# Minibinder mutations at a superoxide dismutase interface

The target was superoxide dismutase.

Target sequence: MKILCLDRPLPGATLEKYQPHLLDEVRHTWQAYKNGVVRDIYFRQDRPGVAIFLECASTDEALKALADLPLVKAGLLEFEAIPLGPFVNWELLFAPTNR

Starting binder: GNFFEEPDNLEEKAKAYYLLFKKVFKKNRKKLAEEFKANGDDPEEVEKFFRMQARGYDKVMGKDPEMEKLLEEFFEILYSK

Co-folded model of the target and the binder:
């Protein structure tokens, strides 16, 4: 299942507080990418933040996988998990009709 | 207020985050490369991962010759023995 995870900085988060975790965050993100859990990472252009696409069985598994990230462990960041499926309007477009 | 919560100049905020990462990477790129090597990570796959991220920043921030040089130094260590 494809899961979209959007970051939510927690109250009191600052770049100064992020700084000691930035390199470890890269290493943990690499491990999740290497093992196939993280498929894509994008920086958001509407505000500072990330959009992460994961392949997991559920939103709970996605959030558990991201819980190991240093910024999450430090209480600076959490994620919203949005489960995604195929675009159903394609099914409607190609579905047989009895008209 | 919180840097992440305030809905003002998003380009300046993205640039500030980039410059902080660059500062940290500049100071620690050797140590980071040695950590990847110690973990037995494939240097070609690590390079792909880093260059994908760097290209994303180039599109938003413009090319940064200093960052390119820092990445080359990081990769030189990563591929060494």
């Amino acid at each position: 299942m494809k899961i979209l995870c959007l970051d939510r900085p927690l109250p009191g988060a600052t770049l100064e507080k992020y700084q000691p975790h930035l390199l470890d965050e890269v290493r943990h993100t690499w491990q999740a990418y290497k093992n196939g859990v993280v498929r894509d990472i994008y920086f958001r252009q509407d505000r500072p933040g990330v959009a992460i696409f994961l392949e997991c069985a559920s939103t709970d598994e996605a959030l558990k996988a991201l819980a190991d990230l240093p910024l999450v462990k430090a209480g600076l960041l959490e994620f919203e998990a949005i489960p995604l499926g195929p675009f159903v309007n394609w099914e409607l477009l190609f579905a047989p009709t009895n008209r | 207020g919180n840097f992440f919560e305030e809905p003002d100049n998003l380009e300046e905020k993205a640039k500030a985050y980039y410059l902080l990462f660059k500062k940290v990477f500049k100071k620690n790129r050797k140590k980071l490369a040695e950590e990847f090597k110690a973990n037995g990570d494939d240097p070609e796959e690590v390079e792909k991962f880093f260059r994908m991220q760097a290209r994303g920043y180039d599109k938003v921030m413009g090319k940064d010759p200093e960052m390119e040089k820092l990445l080359e130094e990081f990769f030189e260590i990563l591929y060494s023995k």

All structures and binding effects here were computed, not measured, and reflect how a structure prediction model judged the interface.

## The binder's N-terminal loop and first helix

Round 1 combined p.Phe3Asp and p.Leu10Tyr. In the starting binder, loop residue Phe3 lay against target Leu15 and Pro48, and Leu10, in helix 1, against target Arg47. With these mutations, the binder was predicted to bind about as tightly, so the start remained the incumbent. Asp3 hydrogen-bonded to the target backbone at Ala13 and Leu15, while Tyr10 did so at Arg44 and covered target residues Gln45 through Pro48. The new polar contacts may only have repaid the loss of hydrophobic packing.

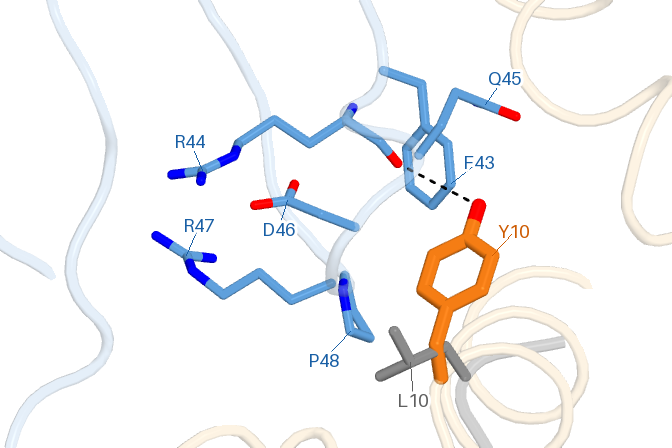
Close-up of p.Leu10Tyr beside target Phe43 through Pro48, with the old side chain gray, the new one orange and target residues blue. Dashes in these pictures mark polar contacts in a single prediction; a bond that most other predictions lack is treated as absent in the text.

Round 2 tried p.Phe4Val and p.Tyr17Met. Binder Phe4 sat among target Pro9, Ala13, Thr14, Leu15, Tyr18 and Pro48, and binder Tyr17 touched target Leu15 and Phe43. The pair appeared to have no real effect on predicted binding. Val4 made no lasting contact, but Met17 met target Leu15, Tyr18 and Leu22, and binder Leu10 and Ala14 reached target Pro48. That repacking may have offset the missing ring.

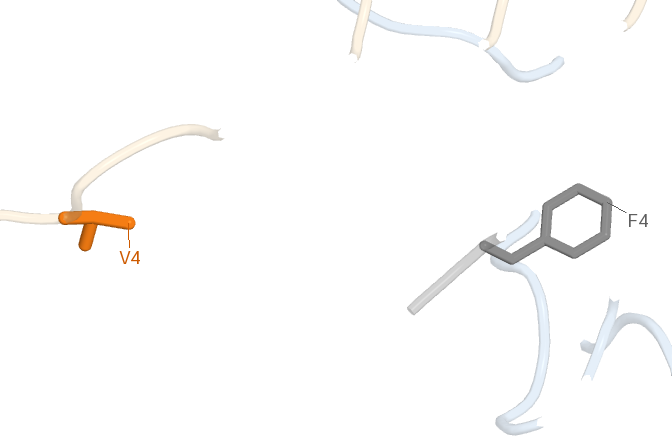
The p.Phe4Val site, with the old binder overlaid on the new pose and no target residue near enough to draw.

## The two helices, facing target Trp30 and Phe43

Round 3 paired p.Leu32Ile with p.Phe49Val. Binder Leu32 rested on target Arg27, and Phe49, in helix 2, on target Thr29, Trp30 and Tyr33. Against the incumbent, this set fell far short in predicted binding. The model could not place the binder reliably, leaving no contacts to interpret. Losing the aromatic ring is a plausible cause, as is putting two β-branched residues into helices.

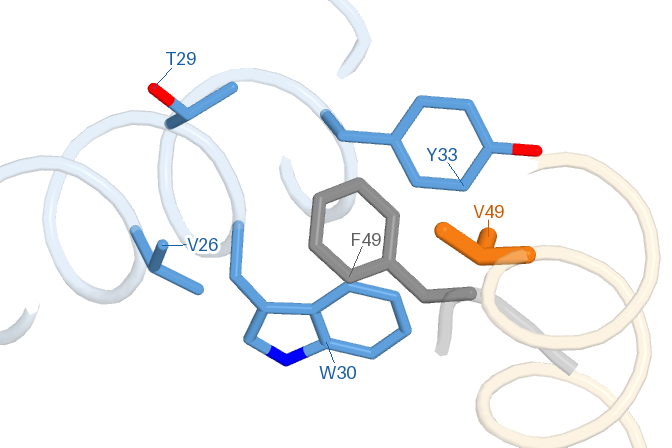
The p.Phe49Val site with target Val26, Thr29, Trp30 and Tyr33.

Round 4 made p.Phe49Ser and p.Gln53Asp, replacing the same ring on target Thr29, Trp30 and Tyr33 and a glutamine with no stable contact. With both, the binder was predicted to bind less tightly. Ser49 only grazed target Trp30, Asp53 found no partner, and binder Val24 and Leu32 lost their hold on the target helix. Serine was probably too small and polar to cover this aromatic surface, though Asp53 may have contributed.

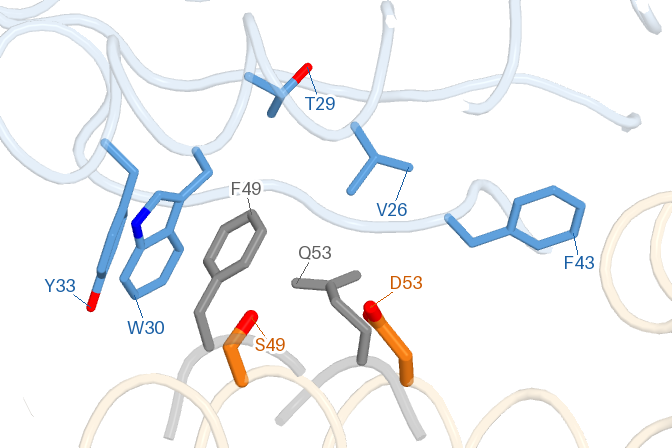
Mutations p.Phe49Ser and p.Gln53Asp with target Val26, Thr29, Trp30, Tyr33 and Phe43.

Round 5 introduced p.Tyr18Ala in helix 1 and p.Lys59Gly in helix 2. Neither original residue touched the target consistently. The pair appeared to improve predicted binding greatly, and this variant became the incumbent. Ala18 just brushed target Phe43, and Gly59 target Gln45. Nearby, binder Tyr17 gained target Pro48 and Gly49, and binder Phe21 gained target Phe43. Removing bulk may have let the helices settle against this region, but neither mutation was tested alone.

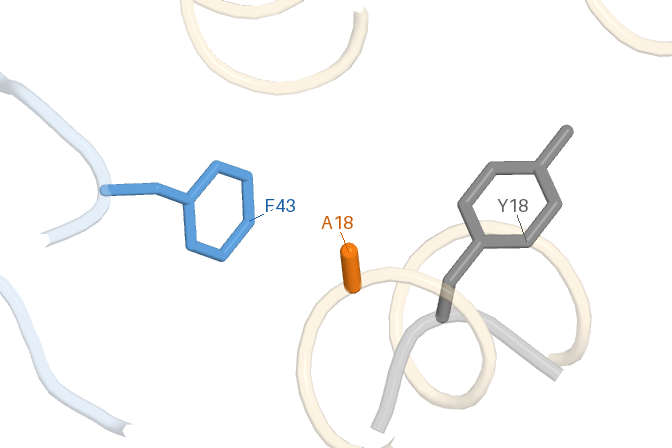
The p.Tyr18Ala site with target Phe43.

Round 6 added p.Phe36Asp and p.Gly56Pro to that design. Binder Phe36 leaned on target Trp30, and Gly56 skimmed target Phe43. With these changes, the binder was expected to bind much less tightly. Asp36 formed a hydrogen bond to target Trp30 and a salt bridge to target Lys34, but Pro56 made no stable contact, the binder shifted, and its Leu20 left target Leu15 and Gln19. Proline lacks the backbone NH that a helix needs, so distortion of helix 2 is a reasonable suspect.

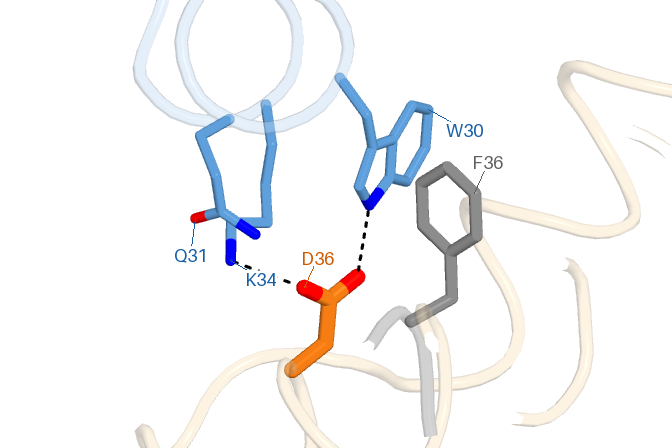
The p.Phe36Asp site with target Trp30, Gln31 and Lys34, the old binder overlaid on the new pose.

Round 7 tested p.Phe4Gly and p.Val46Trp. Binder Phe4 occupied the pocket around target Leu15 and Tyr18, and Val46 touched target Trp30. The pair appeared to impair modelled binding severely. Gly4 lost the pocket contacts, while Trp46 still touched only target Trp30, which binder Glu45 no longer reached. Since losing Phe4 was tolerated in round 2, the vacated pocket may not be the whole explanation: a floppier loop or crowding by tryptophan could also matter.

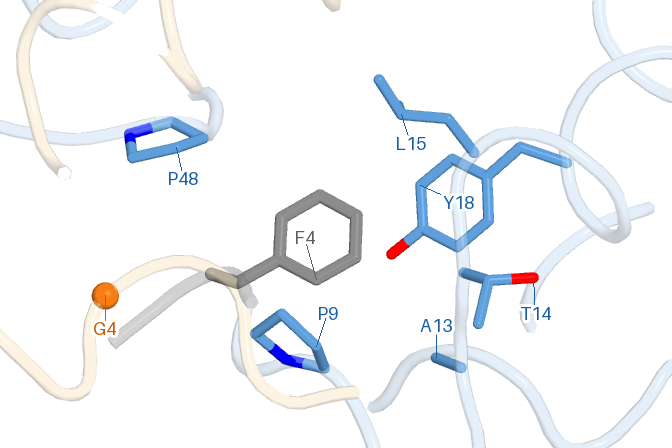
The p.Phe4Gly site with target Pro9, Ala13, Thr14, Leu15, Tyr18 and Pro48.

## The rim around target Trp30

Round 8 brought p.Lys23Asn and p.Phe36Ile into helix 1, where Lys23 grazed target Gln19 and Phe36 lay on target Trp30. In predicted binding, the set roughly matched the incumbent. Asn23 had no regular partner and Ile36 hardly reached the tryptophan, while binder Phe21 picked up target Leu22 and binder Phe49 target Ile41. The ring at position 36 therefore seemed dispensable.

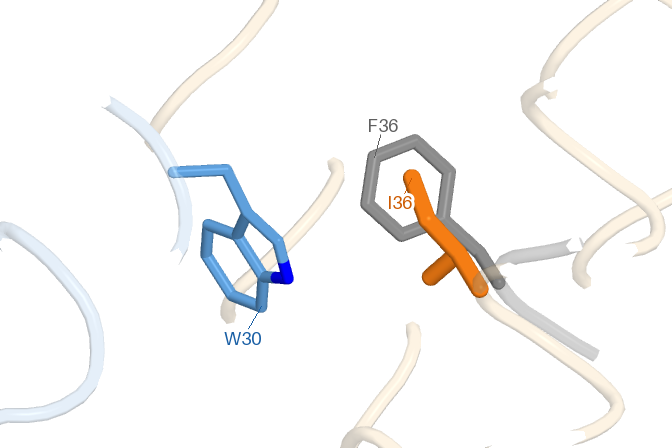
The p.Phe36Ile site with target Trp30.

Round 9 repeated p.Phe36Ile beside target Trp30, now with p.Gly1Met at the N-terminus, which had lightly touched target Gly12. With this pair, the binder was computed to bind about as tightly. Neither new side chain held a contact. Methionine at a loose chain end probably had little chance to bury itself, and Phe36 again looked replaceable.

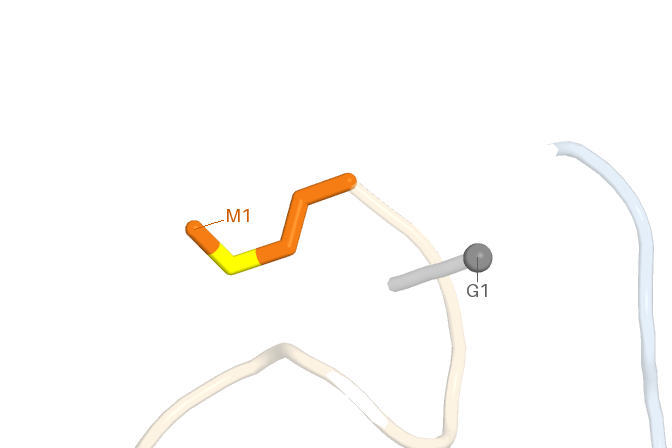
The p.Gly1Met site, with the old binder overlaid on the new pose and no target residue within drawing range.

Round 10 combined p.Glu45Gln and p.Phe49Tyr in helix 2. Both original residues touched target Trp30, and Phe49 also met target Thr29 and Tyr33. The mutations appeared to leave predicted binding essentially unchanged. Gln45 stayed on the tryptophan, suggesting that the charge was unnecessary. Tyr49 kept the ring's contacts, added target Ile41 and hydrogen-bonded to target Thr29. That bond may merely have covered the cost of taking a hydroxyl out of water.

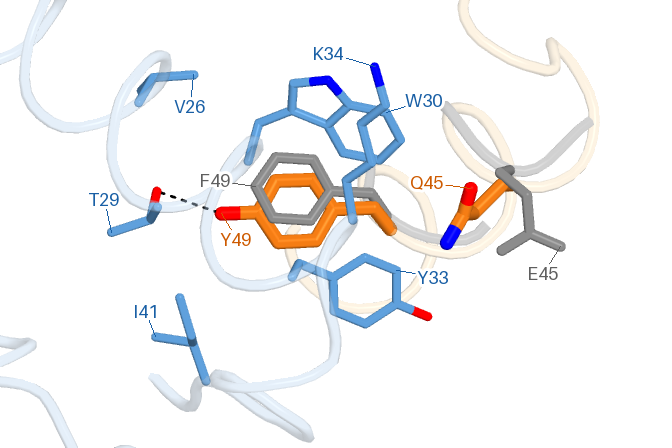
Mutations p.Phe49Tyr and p.Glu45Gln with target Val26, Thr29, Trp30, Tyr33, Lys34 and Ile41.

Round 11 used p.Phe4Leu and p.Phe49Ile, replacing the rings in the target's Leu15 pocket and on its Thr29, Trp30 and Tyr33 patch. Set against the incumbent, the variant underperformed in predicted binding. Leu4 retained all the pocket's partners, whereas Ile49 lost target Thr29 and binder Phe50 came off target Val26. This fits a preference for an aromatic residue at position 49, although a cost from Leu4 cannot be excluded.

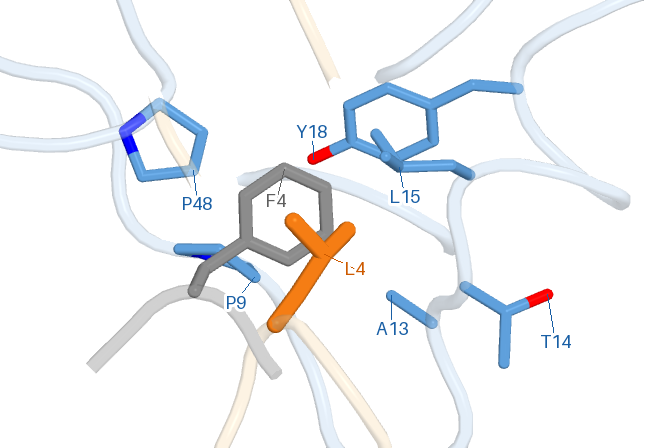
The p.Phe4Leu site with target Pro9, Ala13, Thr14, Leu15, Tyr18 and Pro48.

## The target's Ile41 strand and neighboring helix

Round 12 tried p.Glu5Thr and p.Gln53Leu. Binder Glu5, in the N-terminal loop, made glancing contact with target Pro9 and Arg47, and Gln53 rested on target Ile41. With these mutations, the binder was predicted to bind more tightly, and both were carried forward. Thr5 settled against target Arg47, and binder Arg55 gained a salt bridge to target Asp40, yet Leu53 only brushed target Ile41. Leucine may have stabilized helix 2, but the contacts do not show which mutation mattered.

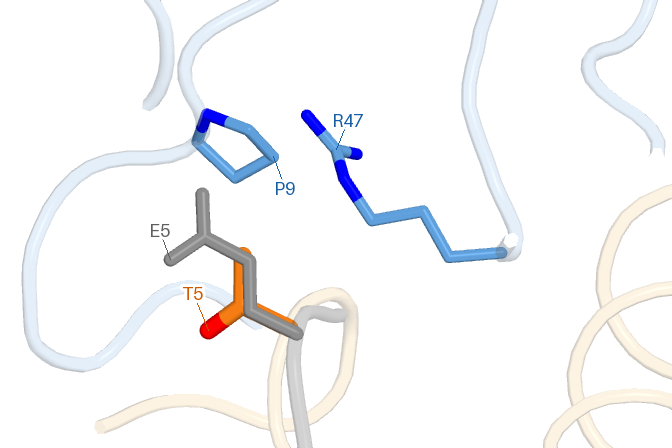
The p.Glu5Thr site with target Pro9 and Arg47.

Round 13 placed p.Phe21Asn and p.Lys30Glu in the new incumbent's first helix. Phe21 touched target Val26, while Lys30 had no consistent partner. The pair appeared to make little difference to computed binding. Asn21 skimmed target Leu22 and Glu30 stayed unengaged. The ring at position 21 presumably contributed little, perhaps because binder Phe50 also covered target Val26.

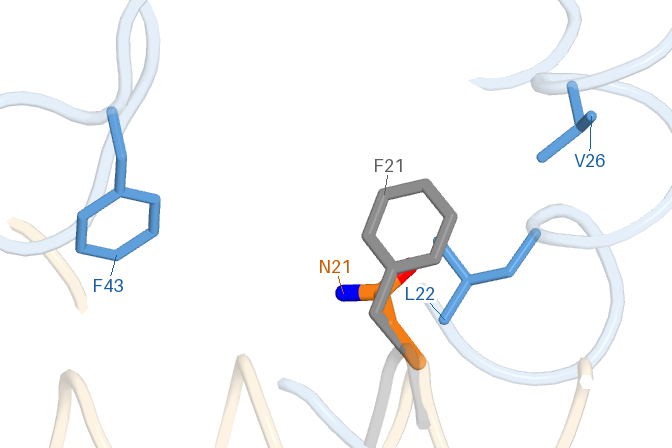
The p.Phe21Asn site with target Leu22, Val26 and Phe43.

Round 14 paired p.Glu35Val with p.Met52Trp. Binder Glu35 formed a salt bridge with target Arg27, and Met52 lay across target Tyr33, Asp40 and Ile41. In predicted binding, this set trailed the incumbent by a wide margin. Val35 could not keep the salt bridge. Trp52 gained target Tyr42 and a hydrogen bond to the backbone of target Ile41, but gave up target Tyr33. The lost charge pair, the bulky indole or both probably outweighed those gains.

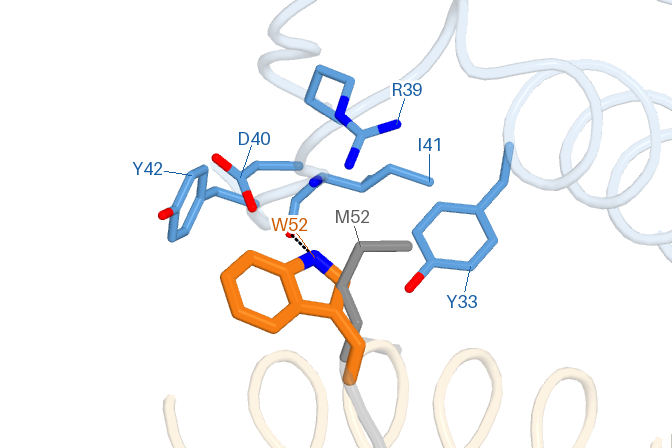
The p.Met52Trp site with target Tyr33 and Arg39 through Tyr42.

## Helix 1, between target Leu23 and the Pro48 loop

Round 15 made p.Leu10His and p.Tyr17Leu. Binder Leu10 touched target Arg47, and Tyr17 spanned target Leu15, Tyr18, Phe43 and Pro48. With both changes, the binder was expected to bind about as tightly. Leu17 kept only target Leu15, while His10 lay along target Asp46 through Pro48 and hydrogen-bonded to the Asp46 backbone. A gain may have balanced a loss, or both positions may simply be permissive.

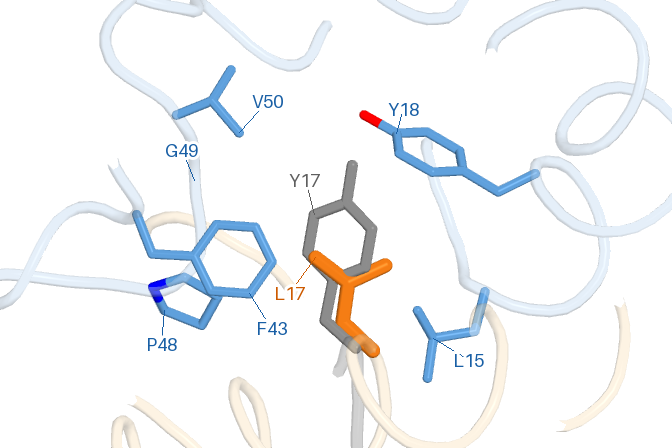
The p.Tyr17Leu site with target Leu15, Tyr18, Phe43 and Pro48 through Val50.

Round 16 introduced p.Val24Tyr and p.Glu45Tyr. Binder Val24 sat against target Leu22 and Leu23, and Glu45 against target Trp30. The pair appeared to weaken predicted binding drastically, and no trustworthy arrangement of the complex emerged. Tyrosine might be too large for the space that valine occupied, but there were no contacts to confirm this or to clear Tyr45.

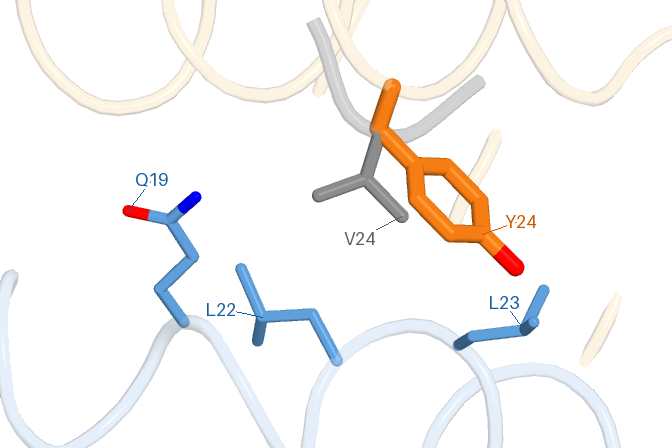
The p.Val24Tyr site with target Gln19, Leu22 and Leu23, the variant overlaid on the earlier design's pose.

Round 17 tested p.Ala14Leu and p.Ala18Met. Binder Ala14 touched target Pro48, and Ala18 just reached target Phe43. The set came out about level with the incumbent in modelled binding. Leu14 spread over target Phe43, Gln45, Arg47 and Pro48, and Met18 pressed on the same phenylalanine, while binder Thr5 lost target Arg47. Position 18 evidently had room for a flexible side chain, so any earlier penalty from tyrosine there may have reflected its rigid ring.

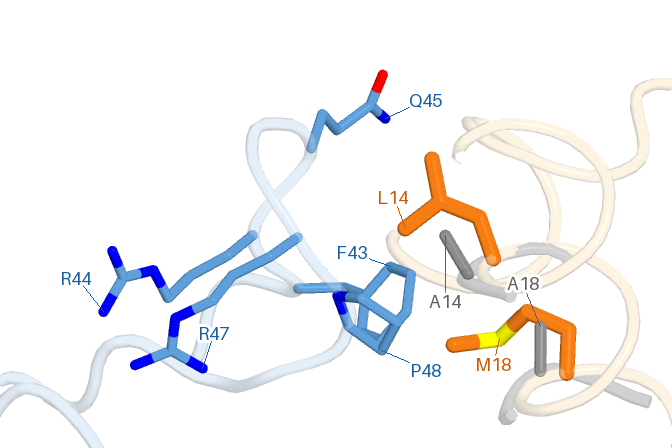
Mutations p.Ala14Leu and p.Ala18Met with target Phe43, Arg44, Gln45, Arg47 and Pro48.

Round 18 combined p.Phe3Tyr and p.Leu10Phe, at residues touching target Leu15 and Arg47, respectively. With these mutations, the binder's predicted affinity stayed about the same. Tyr3 added target Thr14, and Phe10 added target Asp46 and Pro48. As with the other rings at position 10, wider contact brought no clear benefit, possibly because this loop surface is largely polar.

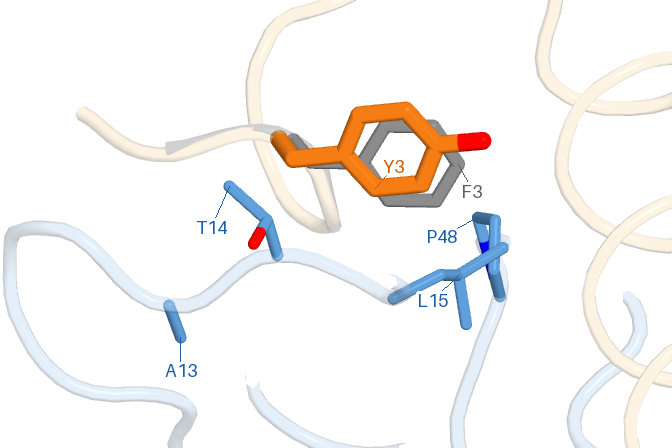
The p.Phe3Tyr site with target Ala13, Thr14, Leu15 and Pro48.

## The whole interface

The best design was the round 12 variant, carrying p.Glu5Thr, p.Tyr18Ala, p.Gln53Leu and p.Lys59Gly. Its predicted binding was far better than the start's, and its interface was modelled with confidence.

Final binder: GNFFTEPDNLEEKAKAYALLFKKVFKKNRKKLAEEFKANGDDPEEVEKFFRMLARGYDGVMGKDPEMEKLLEEFFEILYSK

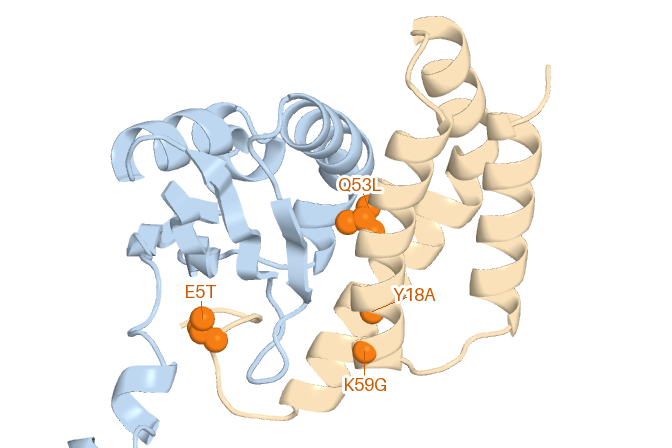
The whole final complex, with the target pale blue, the binder pale orange and side chains that differ from the start as orange spheres.

The predictions favor an aromatic residue, Phe or Tyr, at binder position 49, over target Thr29, Trp30 and Tyr33. Every variant with something smaller there fared worse, though each carried a second mutation. The hydrophobic contact continues through binder Leu20 and Val24 on the target helix around Leu22, and Phe4 in the pocket by target Leu15. Valine at position 4 was tolerated alongside Met17.

Toward the target's Phe43 strand, the predictions favor Ala or flexible Met at binder position 18 together with Gly59, and Leu53 together with Thr5 in the loop. They also support keeping binder Met52 on target Tyr33 and Ile41, and the salt bridges from binder Glu35 to target Arg27 and from binder Arg55 to target Asp40. Binder positions 3, 10, 14, 17 and 21 allow more variety, and position 36 accepts isoleucine.

On the evidence of paired mutations, the things to avoid are proline within helix 2, glycine at position 4, aspartate at position 36, and large aromatics at positions 24, 45, 46 and 52. Extra contacts and hydrogen bonds often left predicted binding no better, so the fit of the two helices seems to matter more than adding interactions.